Engineer: The target is an HTH hxlR-type domain-containing protein from the Terrabacteria group, and the sequence may be one domain of it. HxlR-type proteins are generally DNA-binding transcription regulators. The binder is a nanobody of 126 residues.

Target sequence: MNGNLKEEKKVFAANGIKNTGFYYTKSLIQGKYKLPILYCLQLDGPTRCNELLRKMETATFRSLTKALKELEADGLIIRKDYGEIPPPRVEYSLSERSRSLEPVLDAFCLWGQEHREDAVPMD

Starting binder: QVQLVESGGGLVQPGGSLRLSCAASGSNFSLANMGWYRQAPGKQRELVAHIDPGGKLIYADSVKGRFTISRDNAKNTVYLQMNSLKPEDTAVYYCNEYQKYNDDDDGDTKFYLNSWGQGTQVTVSS

Predicted structure:
């Protein structure tokens, strides 16, 4: 079933923002690291926790693992554990559900590419 | 931040011996799983030997009886004694360290942080 943005305007007017598809999507990906994790997995494919930690630069191990658990619980990533043969290999990848989210990730990137020169000076 | 520095590689004749060392810093070494891996040109990196914090050992079949892994927790160092070396042992040898973390909340999800050294070349030829 295709989305209908005209109907979304009616839902917003009648029932408020929390009943919109926009809000639902926001609730799945909100937080400091969820969108960056999903984007890394889109670009690099299956990725180990060490590599994600390195790519997030400012994430602590605890904050990264919390985001990974939440994304897995929401069905947005798949955790694959290849067993206990050293070295251990656990990889994360986008789920089928998150593959349908990829156009949204692309739109984030494209908008940012076009508009980052519009940024207000930091100081 | 864990750093691993390998040493002890070199050129040796078949039947000879070498001892590799790997000095670790930036981690609680007594809790670390330590291992040696090797990669020959055109091949995938493979496990050679592994020692867990409790001293449990794993060896690749191709090196059993010839190689011995050991650890010295006082020096934060793991060793690989390589005896009866063969040309097929020629490879870059890498030190690996990892620690397993369980999520405190539910305890079932395991996370791993892996660290690798830069490697040391071992060449076995006449």
């Amino acid at each position: 079933m295709n989305g209908n943005l005209k109907e979304e305007k009616k839902v917003f007017a009648a029932n408020g923002i929390k009943n919109t598809g926009f809000y639902y999507t926001k609730s799945l990906i909100q937080g400091k690291y969820k969108l960056p994790i999903l984007y890394c997995l889109q670009l690099d494919g299956p990725t180990r926790c060490n590599e994600l930690l390195r790519k997030m630069e400012t994430a602590t191990f605890r904050s990264l693992t919390k985001a990974l658990k939440e994304l897995e619980a929401d069905g947005l990533i798949i955790r694959k554990d290849y067993g206990e043969i050293p070295p251990p290999r656990v990889e994360y990848s986008l789920s089928e559900r998150s593959r349908s989210l990829e156009p949204v990730l692309d739109a984030f990137c494209l908008w940012g590419q076009e508009h980052r020169e519009d940024a207000v000076p930091m100081d | 931040q864990v750093q691993l520095v390998e040493s002890g590689g070199g050129l040796v004749q078949p039947g000879g011996s070498l001892r590799l060392s790997c000095a670790a810093s930036g981690s609680n070494f007594s809790l670390a799983n330590m291992g040696w891996y090797r990669q020959a040109p055109g091949k995938q990196r493979e496990l050679v030997a592994h020692i867990d914090p409790g001293g449990k050992l794993i060896y690749a079949d191709s090196v059993k009886g010839r190689f011995t892994i050991s650890r010295d927790n006082a020096k934060n160092t793991v060793y690989l004694q390589m005896n009866s070396l063969k040309p097929e042992d020629t490879a870059v040898y890498y030190c690996n360290e990892y620690q397993k973390y369980n999520d405190d909340d539910d305890g079932d999800t395991k996370f791993y942080l892996n660290s690798w050294g830069q490697g040391t070349q071992v060449t076995v030829s006449s």

What does the site look like?

Analyst: Numbering runs sequentially along each chain, not by an antibody scheme. The target's helices offer Cys49, Asn50, Leu53 and Phe61, then a basic stretch of Arg62, Lys66 and Lys69 with Thr65 and Glu72 nearby. Strands add Arg79, Val90 and Tyr92, and loops add Arg48 and the prolines Pro86, Pro87 and Pro88. In the starting binder, framework residues Tyr37 and Trp116 and CDR2 residues His50 and Ile58 lie against the prolines, while the long CDR3 covers the rest. Structures and effects alike are computed: each verdict rests on an interface score from a structure prediction model, not on a measurement.

Engineer: Trial 1 is Y101D/K110P/F111A, all in CDR3. Would the binder bind better or worse after it?

Analyst: Better, by prediction, and it becomes the running best. Tyr101 lies on the target's Phe61; Asp101 touches Phe61 and Thr65 and hydrogen-bonds to Thr65. Lys110 loses its salt bridge with target Glu84, but Pro110 keeps the backbone hydrogen bond to Arg79. Phe111 covers Phe61, Thr65, Leu68, Lys69 and Tyr92, whereas Ala111 keeps only the first two. Elsewhere, the binder's Asn96 and Tyr98 gain contact with Pro87. Perhaps the smaller side chains let the loop settle differently, but the three mutations can't be separated.

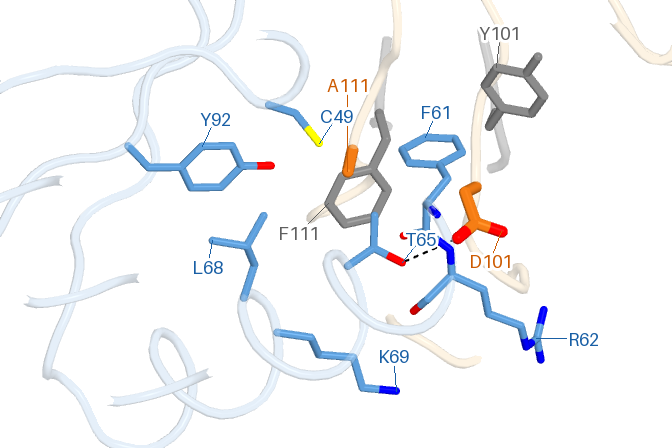
Close-up of Y101D and F111A, old side chains gray, new ones orange and target residues blue, including Phe61, Thr65 and Tyr92. These views use one predicted model apiece and draw its polar contacts as dashes; the text counts only contacts that most of the models share.

Engineer: Trial 2 is D103A/N114E, again in CDR3. Would swapping the running best for this variant improve the hit against the target?

Analyst: Yes, a large predicted improvement, so it is carried forward. Asp103 only grazes Arg62 beforehand; Ala103 rests on Thr65 and Lys66. Asn114 gives up a side-chain hydrogen bond to the backbone of Pro88, while Glu114 forms a salt bridge with Arg48 and keeps the backbone hydrogen bond to Asn50. Nearby, binder Asn102 now hydrogen-bonds to Lys69, Asp104 pairs with Arg62 and Asp105 lies on Lys69, though Asn96 loses Pro87 and Asp101 its hydrogen bond to Thr65. Acidic side chains meeting basic ones is a likely reason, with credit shared between the two mutations.

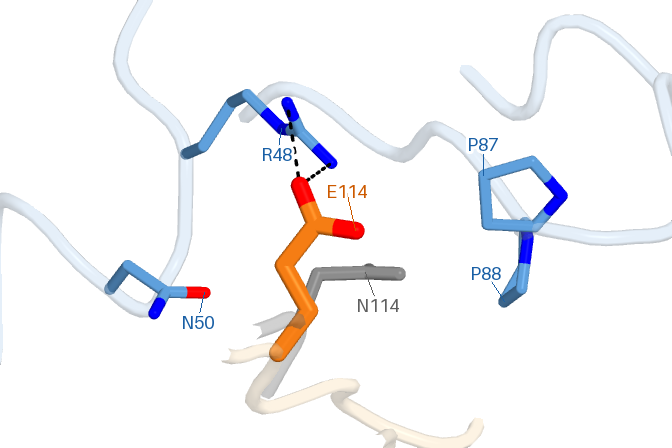
Close-up of N114E with target residues Arg48, Asn50, Pro87 and Pro88.

Engineer: Trial 3 is K100E/A111T. Is the interaction with the target likely to be reinforced?

Analyst: No, it is predicted to be badly undermined, and the running best stays. Lys100 has only a marginal touch on Phe61, while Ala111 sits against Phe61 and Thr65. The model no longer places the variant with confidence, so its new contacts can't be read. Threonine is bulkier than alanine and may crowd that spot, but the pair doesn't show which mutation is to blame.

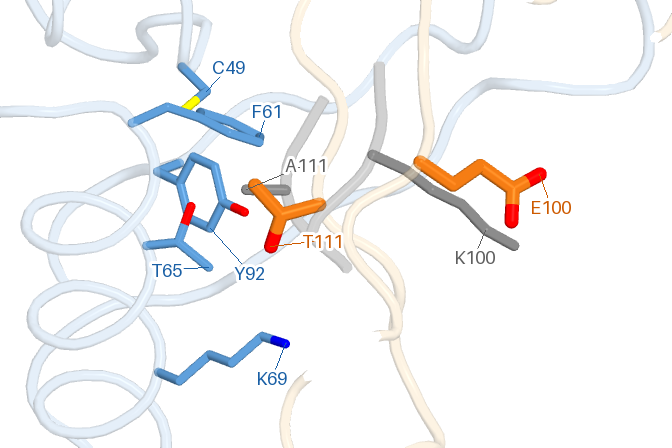
Close-up of K100E and A111T with target residues including Phe61, Thr65 and Tyr92.

Engineer: Trial 4 is H50V/D101T/Y112W, one CDR2 position and two in CDR3. If the binder carried it, would its binding get stronger?

Analyst: No, it is expected to weaken greatly, so the running best is kept. Three working contacts are altered together: His50 on Pro86, Asp101 on Phe61, Arg62 and Thr65 with a salt bridge to Arg62, and Tyr112 on Pro88 and Val90. No reliable placement remains for the variant. Threonine has no charge to offer Arg62, which is a plausible part of the loss, though not an isolated one.

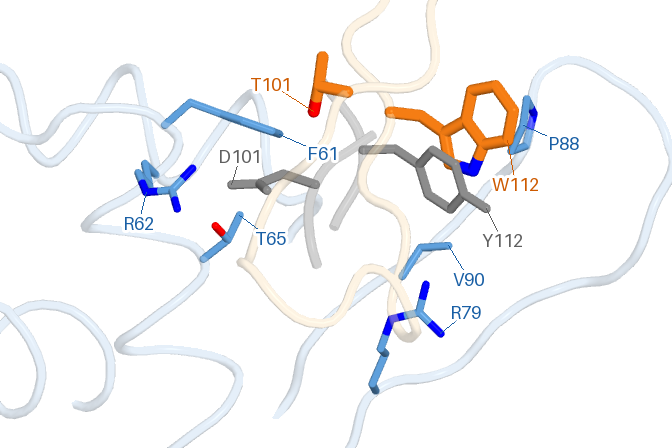
Close-up of D101T and Y112W with target residues including Arg62, Pro88 and Val90.

Engineer: Trial 5 is A103L/D104V, neighbors in CDR3. Does the binder attach to the target better than before?

Analyst: No, far less well in the prediction, and the running best is unchanged. Leu103 keeps Thr65 and Lys66 and adds Arg62, so it actually touches more. Val104, however, has no steady contact where Asp104 had a salt bridge with Arg62. Asp101 also stops packing on Arg62, and Asp105 loses both its packing and its salt bridge with Lys69. The lost charge pairing probably outweighs the added greasy contact.

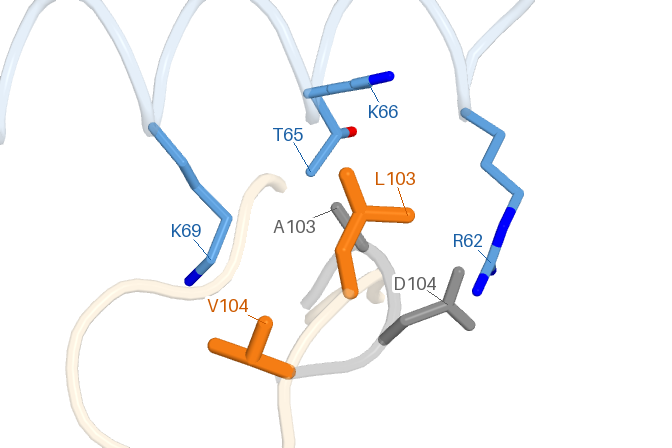
Close-up of A103L and D104V with target residues Arg62, Thr65, Lys66 and Lys69.

Engineer: Trial 6 is D101E/A103V. Would the binder bind better or worse after it?

Analyst: Much worse, apparently, by prediction; the running best stands. Asp101 packs on Phe61, Arg62 and Thr65 and pairs with Arg62, and Ala103 rests on Thr65 and Lys66. With both changed, the pose becomes unreliable. Glutamate keeps the negative charge, so charge alone doesn't explain the result. Both new side chains are larger, and lack of room is one possible cause.

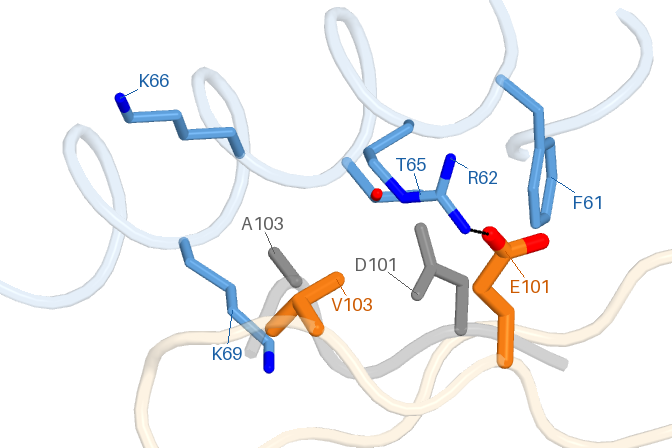
Close-up of D101E and A103V with target residues including Phe61, Arg62 and Lys66.

Engineer: Trial 7 is D104S/T109E/L113P, all in CDR3. Would swapping it in improve the hit?

Analyst: No, a severe predicted setback, and the running best remains. Asp104 supplies a salt bridge to Arg62. Thr109 hydrogen-bonds to Lys69 through both backbone and side chain, and packs on Glu72 and Arg79. Leu113 fills a patch formed by Asn50, Leu53 and Phe61. The variant has no trustworthy pose. Serine lacks the charge for Arg62, and Glu109 would bring a negative charge near the target's own Glu72; either could contribute, as could the proline.

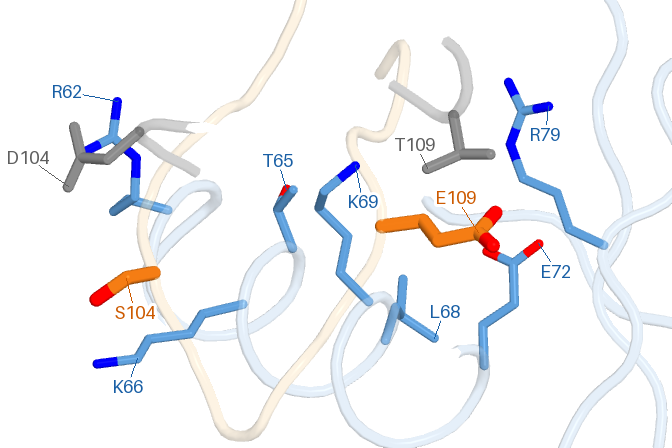
Close-up of D104S and T109E, the variant laid onto the earlier design's pose, with target residues including Arg62, Lys69 and Glu72.

Engineer: Trial 8 is N33H/K100E, the first in CDR1 and the second in CDR3. Is the interaction likely to be reinforced?

Analyst: Yes, likely reinforced according to the prediction, and this becomes the running best. The contacts don't explain why: residue 33 has no steady target contact before or after, and residue 100 merely grazes Phe61 either way. K100E was also in trial 3, so its acceptance here shifts suspicion for that failure toward A111T, without proving it.

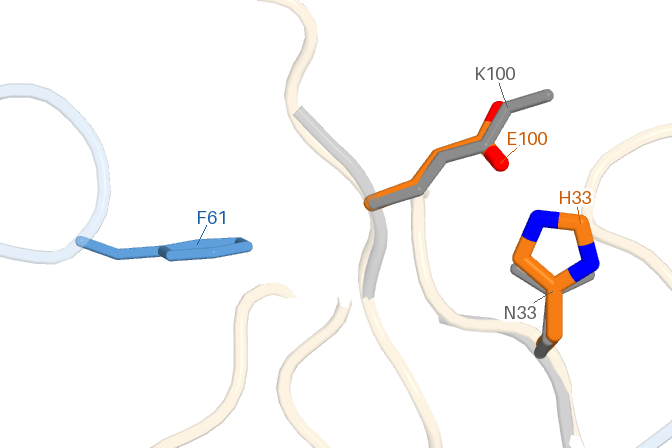
Close-up of N33H and K100E with target residue Phe61.

Engineer: Trial 9 is N96I/D105L/Y112R, all in CDR3. Would binding get stronger?

Analyst: No, it is predicted to weaken sharply, so the running best holds. Asn96 makes little contact, just brushing Pro87. Asp105 packs on Lys69 and forms a salt bridge with it, and Tyr112 lies on Pro88 and Val90. The variant's placement is not dependable. Leucine can't pair with Lys69, and arginine lacks tyrosine's aromatic ring, so either substitution could be costly.

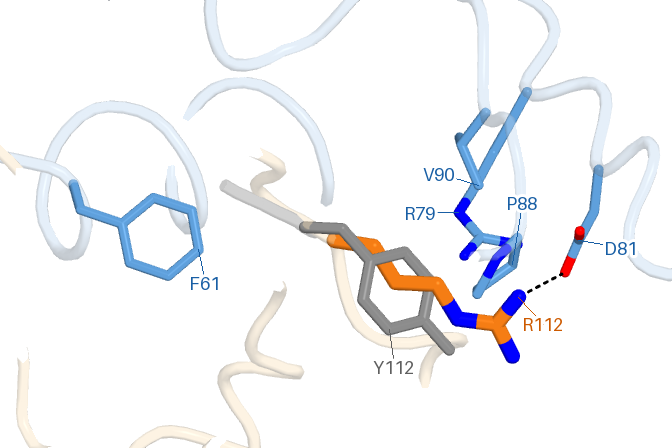
Close-up of Y112R with target residues including Arg79, Pro88 and Val90.

Engineer: Trial 10 is Y98F/N102Y/L113I, also in CDR3. Does the binder attach better than before?

Analyst: No, much less well, the model predicts, and the running best is retained. Tyr98 packs on Pro87 and Pro88, Asn102 hydrogen-bonds to Lys69, and Leu113 covers Asn50, Leu53 and Phe61. None of the replacements has a readable position. Y98F and L113I are modest changes in chemistry, so the much larger Tyr102 is a natural suspect, but nothing here isolates it.

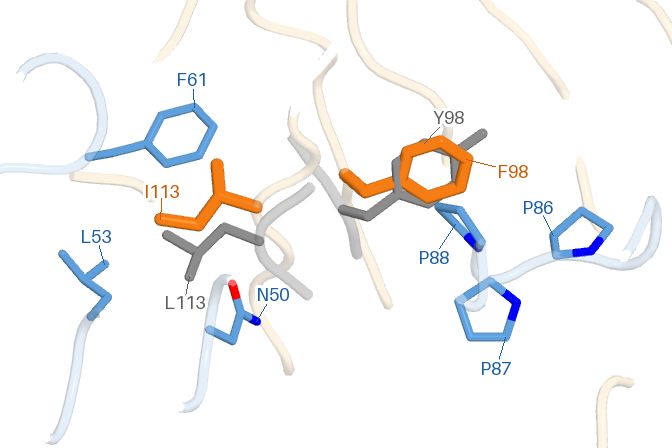
Close-up of Y98F and L113I with target residues including Leu53, Phe61 and Pro87.

Engineer: Trial 11 is A111S/E114N. Would the binder bind better or worse?

Analyst: Worse, by prediction, though not drastically; the running best stays. Ser111 keeps Phe61 and Thr65 and adds hydrogen bonds to Thr65 and Tyr92, and binder Leu113 gains Cys49. Asn114 retains the backbone hydrogen bond to Asn50 but loses Glu114's salt bridge with Arg48. That lost charge pair likely outweighs the gains, which agrees with trial 2, where glutamate arrived at 114 in a better design.

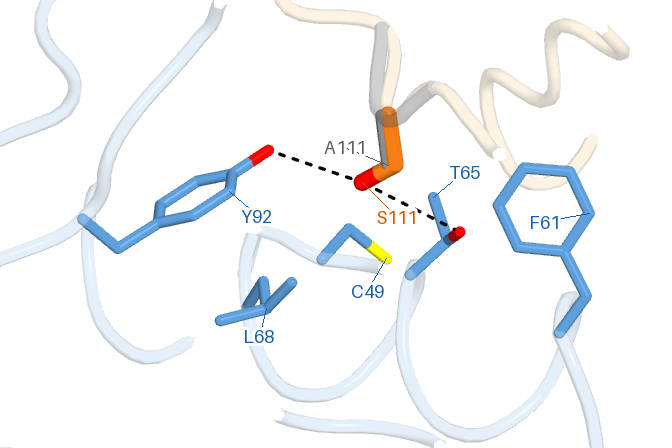
Close-up of A111S with target residues including Phe61, Thr65 and Tyr92.

Engineer: Trial 12 is E100R/D101F/D108A. Would swapping it in improve the hit?

Analyst: No, a large setback in the prediction, and the running best is kept. Glu100 and Asp108 only skim Phe61 and Arg79 respectively, whereas Asp101 packs on Phe61, Arg62 and Thr65 and pairs with Arg62. The new pose is too uncertain to interpret. Phenylalanine can't replace the charge facing Arg62, a likely but unisolated cause.

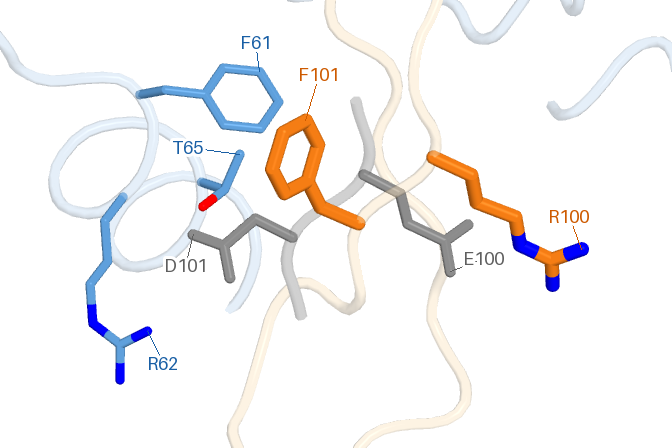
Close-up of E100R and D101F with target residues Phe61, Arg62 and Thr65.

Engineer: Trial 13 is A32L/G107V, in CDR1 and CDR3. Is the interaction likely to be reinforced?

Analyst: Yes, the prediction has it reinforced, and this is the new running best. Residue 32 has no steady target contact as alanine or leucine. Gly107 has none either, but Val107 makes a backbone hydrogen bond to Lys69, and Leu113 adds Cys49. Valine is less flexible than glycine, which may steady the loop, though A32L could also contribute.

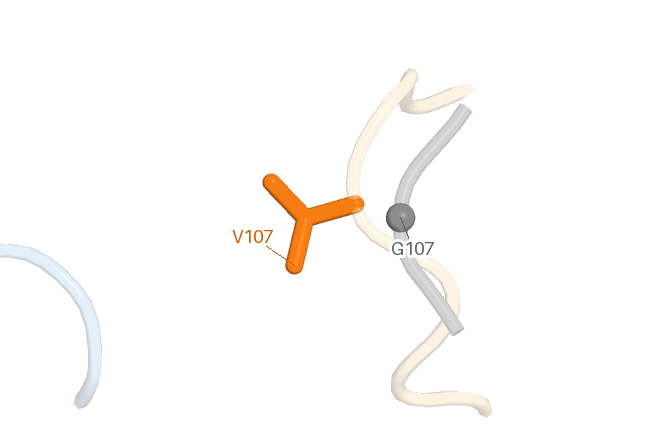
Close-up of G107V, with no target residue close enough to be drawn.

Engineer: Trial 14 is E100D/N102R. Would binding get stronger?

Analyst: No, it is expected to weaken severely, so the running best is unchanged. Glu100 barely reaches Phe61, but Asn102 hydrogen-bonds to Lys69. The variant can't be placed confidently. Arginine would bring a positive charge toward a lysine, a probable handicap, although E100D changes alongside it.

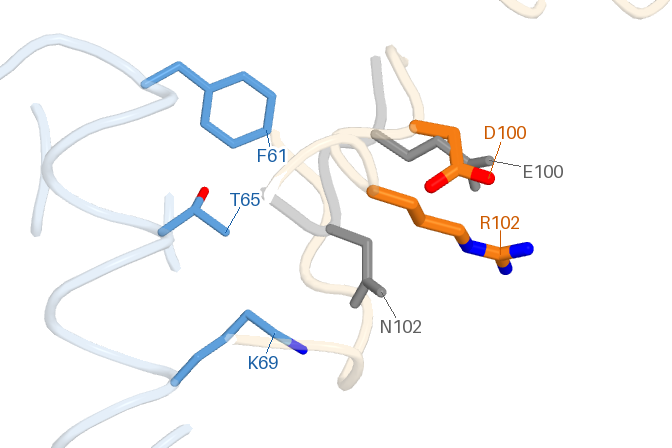
Close-up of E100D and N102R, the variant laid onto the earlier design's pose, with target residues Phe61, Thr65 and Lys69.

Engineer: Trial 15 is M34L/I58L/A103D, spanning CDR1, CDR2 and CDR3. Does the binder attach better?

Analyst: No, far less well by prediction; the running best stands. Residue 34 has no steady contact either way, and residue 58 stays on Pro86. Ala103 touches Lys66, while Asp103 instead packs on Arg62 and forms a salt bridge with it. In exchange, Asp104 loses its own salt bridge with Arg62, Asp101 its packing there, and Asn102 its hydrogen bond to Lys69. The added acid seems to compete for Arg62 rather than add to the pairing.

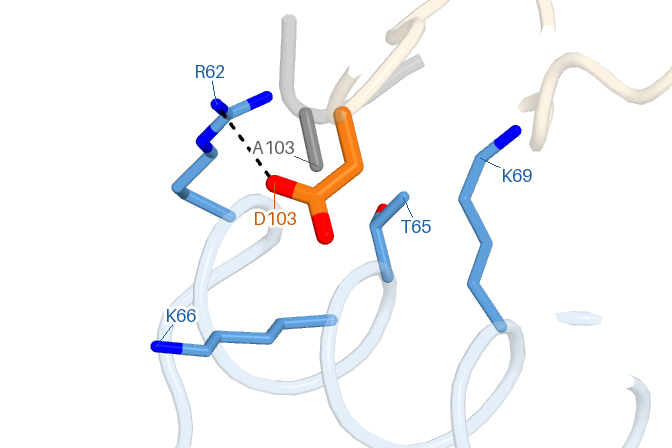
Close-up of A103D with target residues Arg62, Thr65, Lys66 and Lys69.

Engineer: Trial 16 is D104W/Y112F. Would the binder bind better or worse?

Analyst: Much worse, the model predicts, and the running best remains. Asp104 holds its salt bridge with Arg62, and Tyr112 packs on Pro88 and Val90. The variant yields no dependable pose. Tryptophan is large and uncharged, so losing the pairing is a likely factor; Y112F removes only a hydroxyl, and its share is unknown.

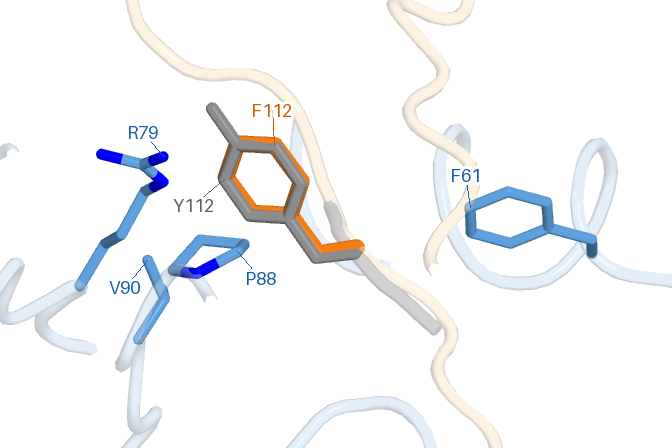
Close-up of Y112F with target residues including Phe61, Pro88 and Val90.

Engineer: Which design is best overall?

Analyst: The one from trial 13, predicted to be far better than the start.

Final binder: QVQLVESGGGLVQPGGSLRLSCAASGSNFSLLHMGWYRQAPGKQRELVAHIDPGGKLIYADSVKGRFTISRDNAKNTVYLQMNSLKPEDTAVYYCNEYQEDNADDDVDTPAYLESWGQGTQVTVSS

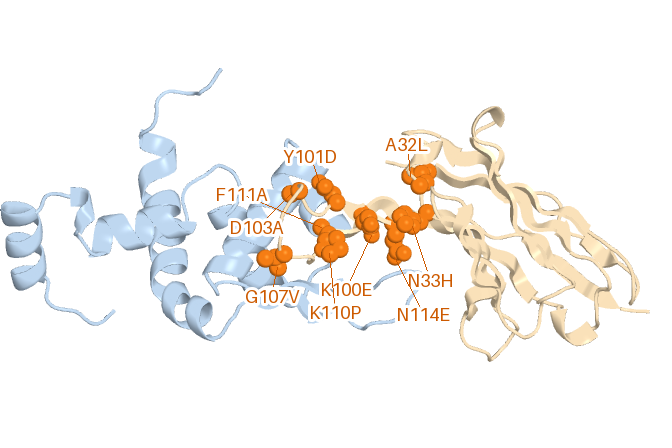
The whole final complex, target pale blue and binder pale orange, with side chains that differ from the start as orange spheres.

Engineer: What does this target want from a binder?

Analyst: The predictions favor acids facing its basic patch. Asp101 and Asp104 pair with Arg62, Asp105 with Lys69, and Glu114 with Arg48. Every replacement tried at 104 removes the charge and comes out far worse, always in company with other mutations. At 101, even glutamate fails, again in company, so size may matter as well as charge. More acid isn't automatically better, as A103D suggests.

Between those acids, small side chains look preferable. Alanine at 103 and 111 belongs to the best design, and each larger residue tried there since lands in a worse variant. Asn102 is best left to hydrogen-bond to Lys69, since tyrosine and arginine both sit in failed combinations. Thr109 also serves Lys69.

The prolines and the nonpolar patch call for aromatic and greasy contacts: Tyr37, Tyr98, Tyr112 and Trp116 on the prolines, helped by His50 and Ile58, and Leu113 against Cys49, Leu53 and Phe61. Tyr112 and Leu113 have no successful substitute so far, though neither was tested alone.

The predictions therefore advise against removing the acids, enlarging 103 or 111, or altering several contact residues at once. Positions 32, 33 and 100 touch the target little or not at all, yet changes there accompany gains that the contacts leave unexplained. Whether any of these designs really binds is still unknown.